# Reshaping a minibinder for Transmembrane protein 254

The target is Transmembrane protein 254 from Branchiostoma.

Target sequence: MAAPMAGGEPFFRRASPFWMSFITVGFTIFGFAVYAPQSVPWYMLGPVGTLTQHLIKNYPAQLYKGFWVAWGIHTVEAVIAAILTGVKNIGGVTRLKWIVQTQLFGLASLYMLILYKPKAKAS

Starting binder: SDFFFYINQAFAAGFLKDIGLSPKEQKIAMKAFIKFQKKLVKFLNGEDDDDDDDEEYEEDEDDEYPVDDLLLIALLLALHALPVNIIANP

Predicted complex (target, then binder):
């Protein structure tokens, strides 16, 4: 039984499959480079693997910092999504969907919410 | 390094085009992105740049465009350059 939603806009857009895939693969590779570099056969990944091996060997502290800064940026973007959904009258489950998608995919999700124009009330 | 600065610009330009902004919107957002990225790079280098010598923006007007939204997108794009800059600048 669906309860009437109090004044919430039902606007939600799924992030592009391309960007979702790109970000997922990138964070997965990044996480392995930081926490389990020996678990990946980097030599099989071509130029990306060669670069990553160089970074693992020569700049491991920077990789660690960059990894968590990237997640921190996604968290900041998720907070912005929480604010924008409130300002744009998006609530309930739809608001939660925006926050979660933005936490995972950052700006690839958030830009749609930023550009969304809710229907203004006639004054 | 300058190399990563230009790679970040190419990525931002591609993203802005991919999300369907008009050429004018892309220009506005890209100018802001470059400004924000310069500030972030100075911050990472320990230079507390206190001013924007670039004159923030001069187009006084002609803003049927959602300039605040474009500035926010540009700022967030510039933040995405931080992990690259951290790796490039120990």
């Amino acid at each position: 039984m669906a309860a009437p939603m109090a004044g919430g806009e039902p606007f939600f857009r799924r992030a592009s499959p391309f960007w979702m895939s790109f970000i997922t693969v990138g964070f997965t590779i990044f996480g392995f480079a930081v926490y389990a570099p020996q678990s990946v056969p980097w030599y099989m990944l071509g130029p990306v693997g060669t670069l990553t091996q160089h970074l693992i060997k020569n700049y491991p502290a920077q990789l660690y910092k960059g990894f968590w800064v990237a997640w921190g940026i996604h968290t900041v973007e998720a907070v912005i999504a929480a604010i924008l959904t409130g300002v744009k009258n998006i609530g309930g489950v739809t608001r939660l969907k925006w926050i979660v998608q933005t936490q995972l995919f950052g700006l690839a999700s958030l830009y749609m919410l930023i550009l969304y124009k809710p229907k203004a009330k006639a004054s | 390094s300058d190399f990563f600065f230009y790679i970040n610009q190419a990525f931002a330009a591609g993203f802005l085009k991919d999300i369907g902004l008009s050429p004018k919107e892309q220009k506005i957002a890209m100018k802001a992105f470059i400004k924000f990225q310069k500030k972030l790079v100075k911050f990472l280098n320990g230079e507390d740049d206190d001013d924007d010598d670039d004159e923030e923006y001069e187009e006084d007007e002609d803003d049927e465009y959602p300039v605040d939204d474009l500035l926010l997108i540009a700022l967030l794009l510039a933040l995405h350059a931080l992990p690259v800059n951290i790796i490039a600048n120990p």

Every structure and every shift in binding described here is computed, and none has been checked by measurement.

## The binder's third helix and its surroundings

Does pairing D68→E with P83→V make this a better binder?

Prediction: Yes, it does. In the binder's third helix, P83 lies against target G66, V69, A70 and I73. Valine keeps G66 and A70, leaves the others and reaches target F30. It plausibly suits both this nonpolar patch and the helix, whose backbone hydrogen bonding proline interrupts. Binder position 68 has no lasting contact either way, but neither change is tested alone. Both enter the parent sequence, on which the next variant is built.

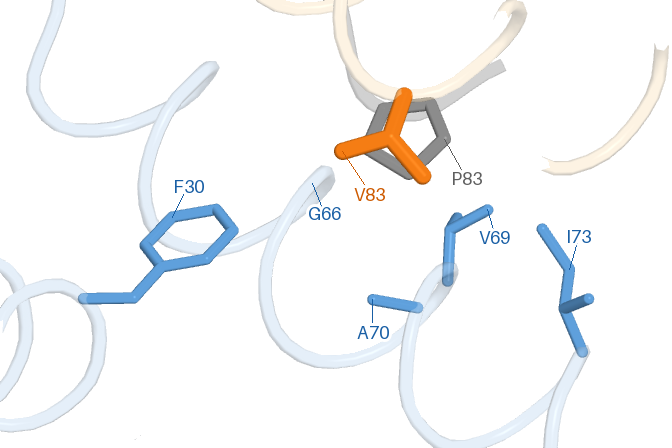
Binder P83→V beside target F30, G66, V69, A70 and I73, with the old side chain gray, the new one orange and target residues blue. Here and below, any dashes link polar atoms that lie close in one sampled model; the description keeps to bonds found in a majority of the models.

Is D63→L in the binder an upgrade?

Prediction: Yes, an upgrade. Neither side chain at this loop position holds onto the target. Nearby, however, binder E64 gains a backbone hydrogen bond to target K117 and binder Y65 settles against target L115, while binder L76 loses touch with target E77. The benefit may come indirectly, from a repositioned loop. The change is kept.

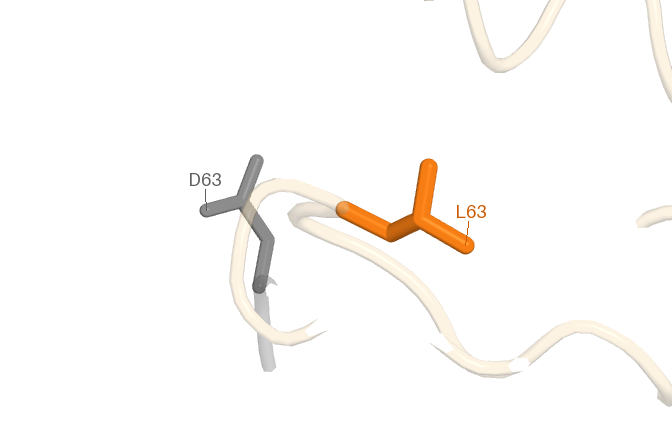
Binder D63→L, with the old binder laid onto the new pose and no target residue close enough to draw.

Might the N85→Q variant be expected to bind the target more poorly?

Prediction: No; binding should be similar. The change lengthens an amide side chain on the binder's third helix, and neither version steadily meets the target. The parent sequence stays as it is.

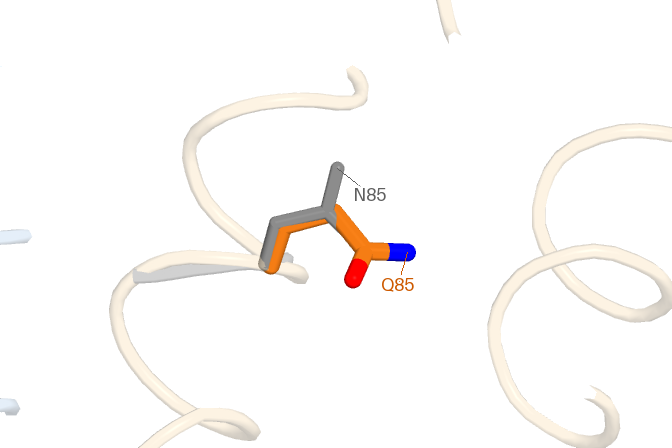
Binder N85→Q, with no target residue near enough to show.

Do F36→Y and L40→F together strengthen, weaken or preserve binding?

Prediction: They preserve it, by this estimate. Both sit in the binder's second helix and make no sustained target contact before or after, so the added hydroxyl and ring appear to have nothing there to engage. Neither is kept.

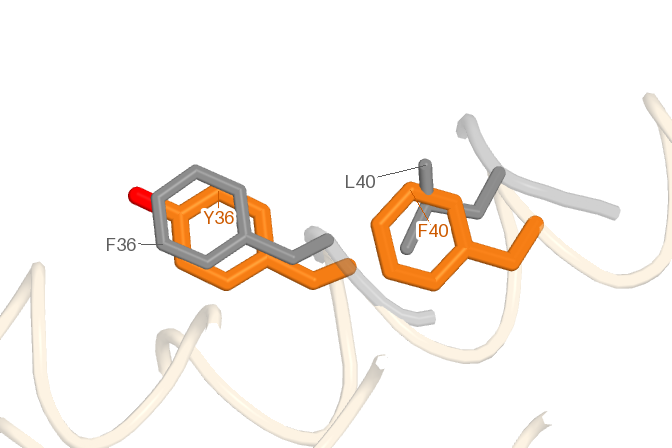
Binder F36→Y and L40→F, with no target residue within drawing range.

## Along the hydrophobic face

Does combining L21→I with I87→D make this a better binder?

Prediction: No, a worse one. Binder I87, late in the third helix, nestles against target F30, L55 and L63, whereas aspartate only grazes that area. A carboxylate is costly to bury among such oily side chains, which probably explains the decline, though the changes are not separated. Binder loop residue 21 just brushes target L115 in either form, and binder I73 gains contact with target Y111. The variant is dropped.

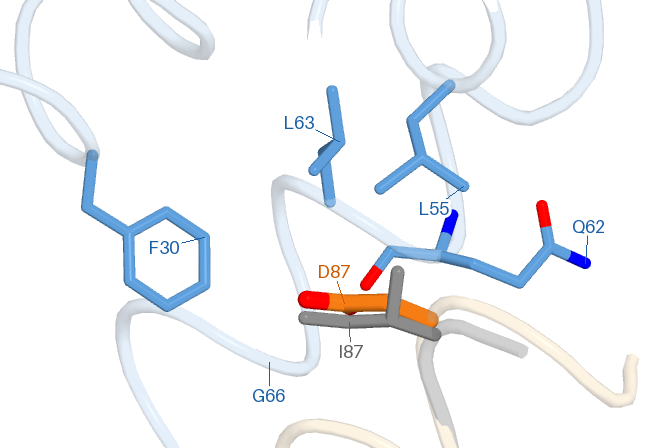
Binder I87→D with target F30, L55, Q62, L63 and G66.

Is L72→Q in the binder an upgrade?

Prediction: No, more of a sidegrade. Glutamine rests on target I114 as leucine does, and neighbouring binder I73 picks up target Y111. Perhaps this third-helix site lets glutamine's methylene groups make the contact while its amide stays exposed. The parent sequence retains leucine.

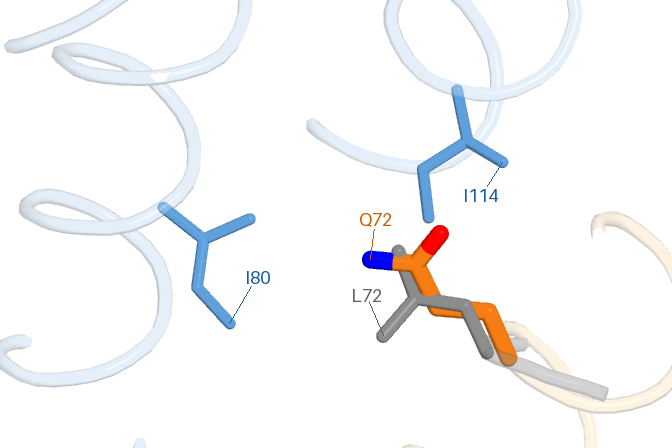
Binder L72→Q with target I80 and I114.

Might the variant with I73→H and L76→F be expected to bind more poorly?

Prediction: Yes, far poorer binding is expected. In the parent sequence's third helix, I73 lies against target I114 and L115, and L76 against target L107. The variant cannot be placed reliably on the target, so its contacts are unknown. Histidine may be too polar for this patch, or phenylalanine too bulky. Both are discarded.

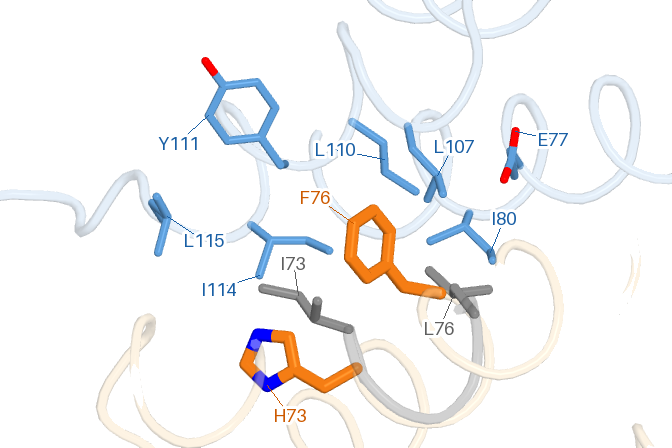
Binder I73→H and L76→F with target residues including E77, L107, Y111, I114 and L115.

At a best estimate, does L79→Y strengthen, weaken or preserve binding?

Prediction: It preserves it. Leucine and tyrosine at this position in the binder's third helix both lean on target I73. The ring seems to be accommodated without finding another partner, and the change is not adopted.

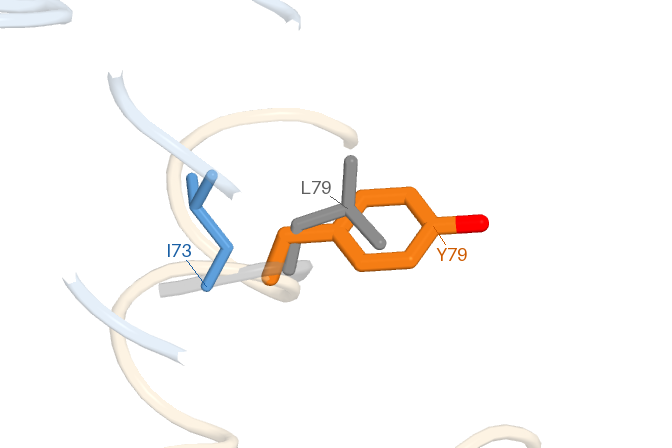
Binder L79→Y beside target I73.

## The first helix, the third helix and the loop

Does D18→L together with I73→L make this a better binder?

Prediction: No, a far worse one. D18, in the binder's first helix, touches and hydrogen-bonds to target W19; leucine still touches it but cannot make that bond. Binder L73 keeps target I114 and L115 and adds Y111. Elsewhere, binder F11 loses target W19, and binder H80 no longer nestles against target I73 and E77. The missing bond or the altered branching at binder position 73 may unsettle the wider fit. Neither change is kept.

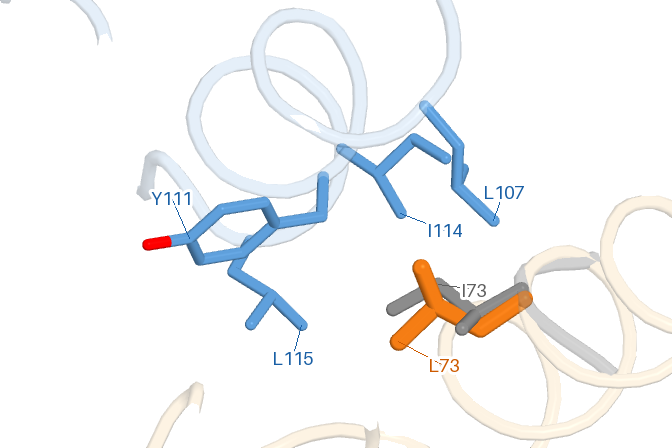
Binder I73→L with target L107, Y111, I114 and L115.

Is the combination of Y65→I and L76→K an upgrade?

Prediction: No, a severe downgrade. In the parent sequence, loop residue Y65 rests on target L115 and K117, and L76 on target L107. No dependable arrangement emerges for the variant. Lysine would bring charge to a nonpolar contact, and isoleucine removes a broad ring, so either could be responsible. The parent sequence stands.

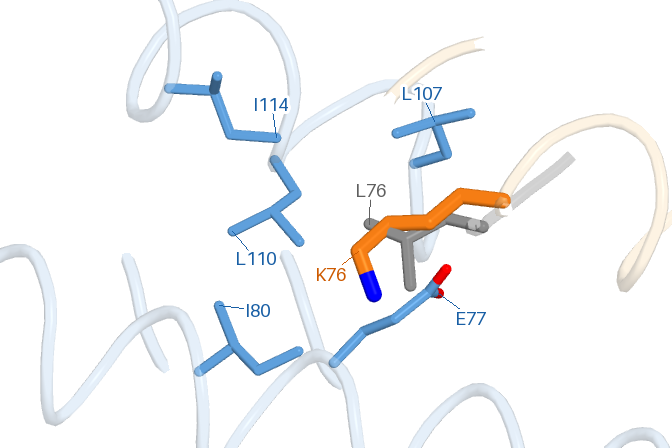
Binder L76→K with target E77, I80, L107, L110 and I114.

Might the variant with L79→R and I87→D be expected to bind more poorly?

Prediction: Yes, much poorer binding is expected. Charges replace the binder's hydrophobic contacts with target I73 and with target F30, L55 and L63, and the modelled complex becomes uncertain. Both variants carrying I87→D fare worse, which casts suspicion on aspartate without clearing arginine. The pair is set aside.

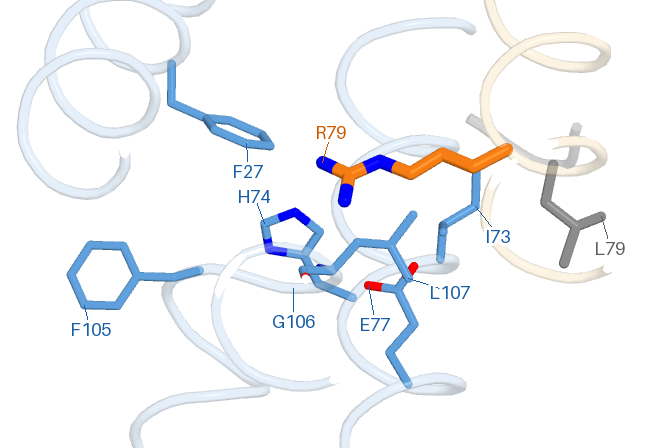
Binder L79→R with target residues including I73, H74, E77 and L107.

Would D18→Q with H80→I strengthen, weaken or preserve binding?

Prediction: They weaken it greatly, by this estimate. Binder D18 hydrogen-bonds to target W19, while binder H80, midway along the third helix, touches target I73 and hydrogen-bonds to target E77. The variant's contacts cannot be read with confidence. Isoleucine offers that carboxylate no polar partner, and glutamine may be a poor stand-in for aspartate. Neither is carried forward.

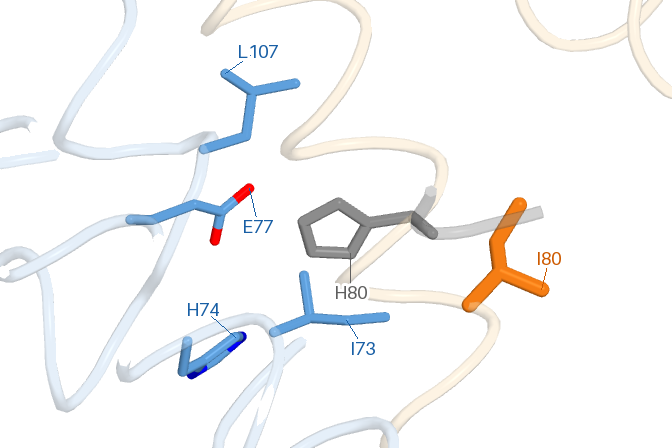
Binder H80→I, laid onto the earlier design's pose, with target I73, H74, E77 and L107.

Does Y65→W plus I73→K make this a better binder?

Prediction: No, a much worse one. Binder Y65 and I73 both meet target L115, with the tyrosine also reaching target K117 and the isoleucine target I114. The variant has no trustworthy placement. Lysine's charge on this hydrophobic surface is a plausible cause, although the larger tryptophan could also disturb the loop. The parent sequence is unchanged.

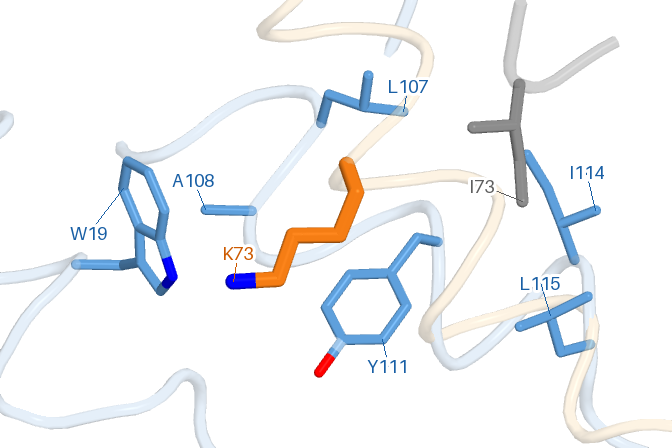
Binder I73→K, laid onto the earlier design's pose, with target residues including Y111, I114 and L115.

Is E64→D in the binder an upgrade?

Prediction: No, more of a sidegrade. This loop residue makes a backbone hydrogen bond to target K117 in both forms. Shortening the side chain leaves backbone and charge intact, which probably explains the tolerance. Glutamate stays.

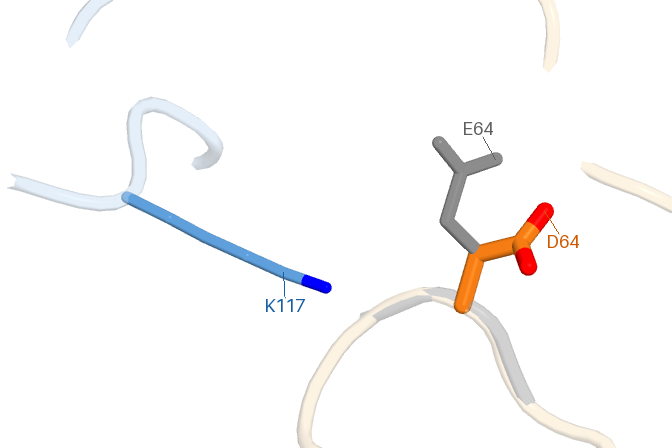
Binder E64→D beside target K117.

Might the variant with D2→S and N85→Q be expected to bind more poorly?

Prediction: No; it should bind better. Neither position 2, in the binder's first helix, nor position 85, in its third, holds a target contact before or after, so the contacts do not explain the gain. N85→Q alone makes little difference, which points to D2→S or to the combination. Both join the parent sequence.

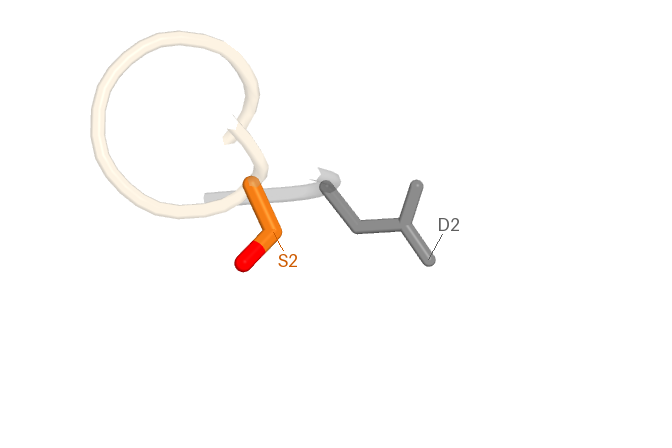
Binder D2→S, with no target residue close enough to appear.

Do F15→Q and Y65→F strengthen, weaken or preserve binding?

Prediction: They weaken it sharply, by this estimate. F15, in the binder's first helix, fits among target W19, L107, A108 and Y111, while binder Y65 rests on target L115 and K117. Where the variant would sit is unclear. Trading a well-surrounded ring for a polar amide seems costlier than losing tyrosine's hydroxyl, but neither change is isolated. Both are rejected.

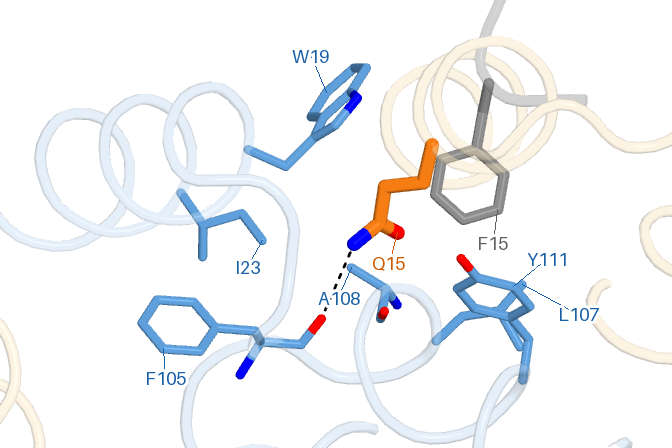
Binder F15→Q with target residues including W19, L107, A108 and Y111.

## The whole interface

The best design carries D2→S, D63→L, D68→E, P83→V and N85→Q. It is predicted to bind far better than the starting binder, and its interface is modelled with confidence.

Final binder: SSFFFYINQAFAAGFLKDIGLSPKEQKIAMKAFIKFQKKLVKFLNGEDDDDDDDEEYEEDEDLEYPVEDLLLIALLLALHALVVQIIANP

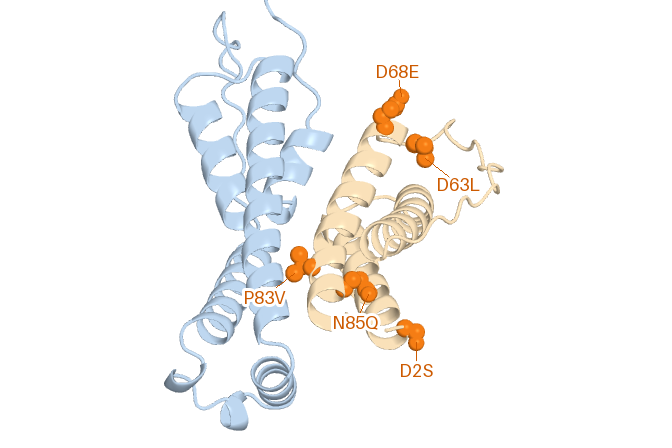
The final complex, with the target pale blue, the binder pale orange and side chains that differ from the start as orange spheres.

The predictions favor a largely hydrophobic face built from the binder's first and third helices. In the first, aromatic F11 and F15 meet target W19, and F15 and I19 meet target Y111. In the third, aliphatic I73, L76 and L77 cover the target surface from L107 to L115, while V83 and I87 occupy the patch around target F30.

The favored design also keeps specific polar partners: binder D18 for target W19, binder H80 for target E77, and the loop backbone at binder position 64 for target K117, with binder Y65 alongside on target L115. There is some latitude, since the binder tolerates aspartate at 64, glutamine at 72 and tyrosine at 79.

The predictions argue against charge at binder positions 73, 76 and 87, a polar residue at 15, and giving up the hydrogen bonds at 18 and 80. Each of these warnings rests on paired changes, so the blame on any single residue remains an inference.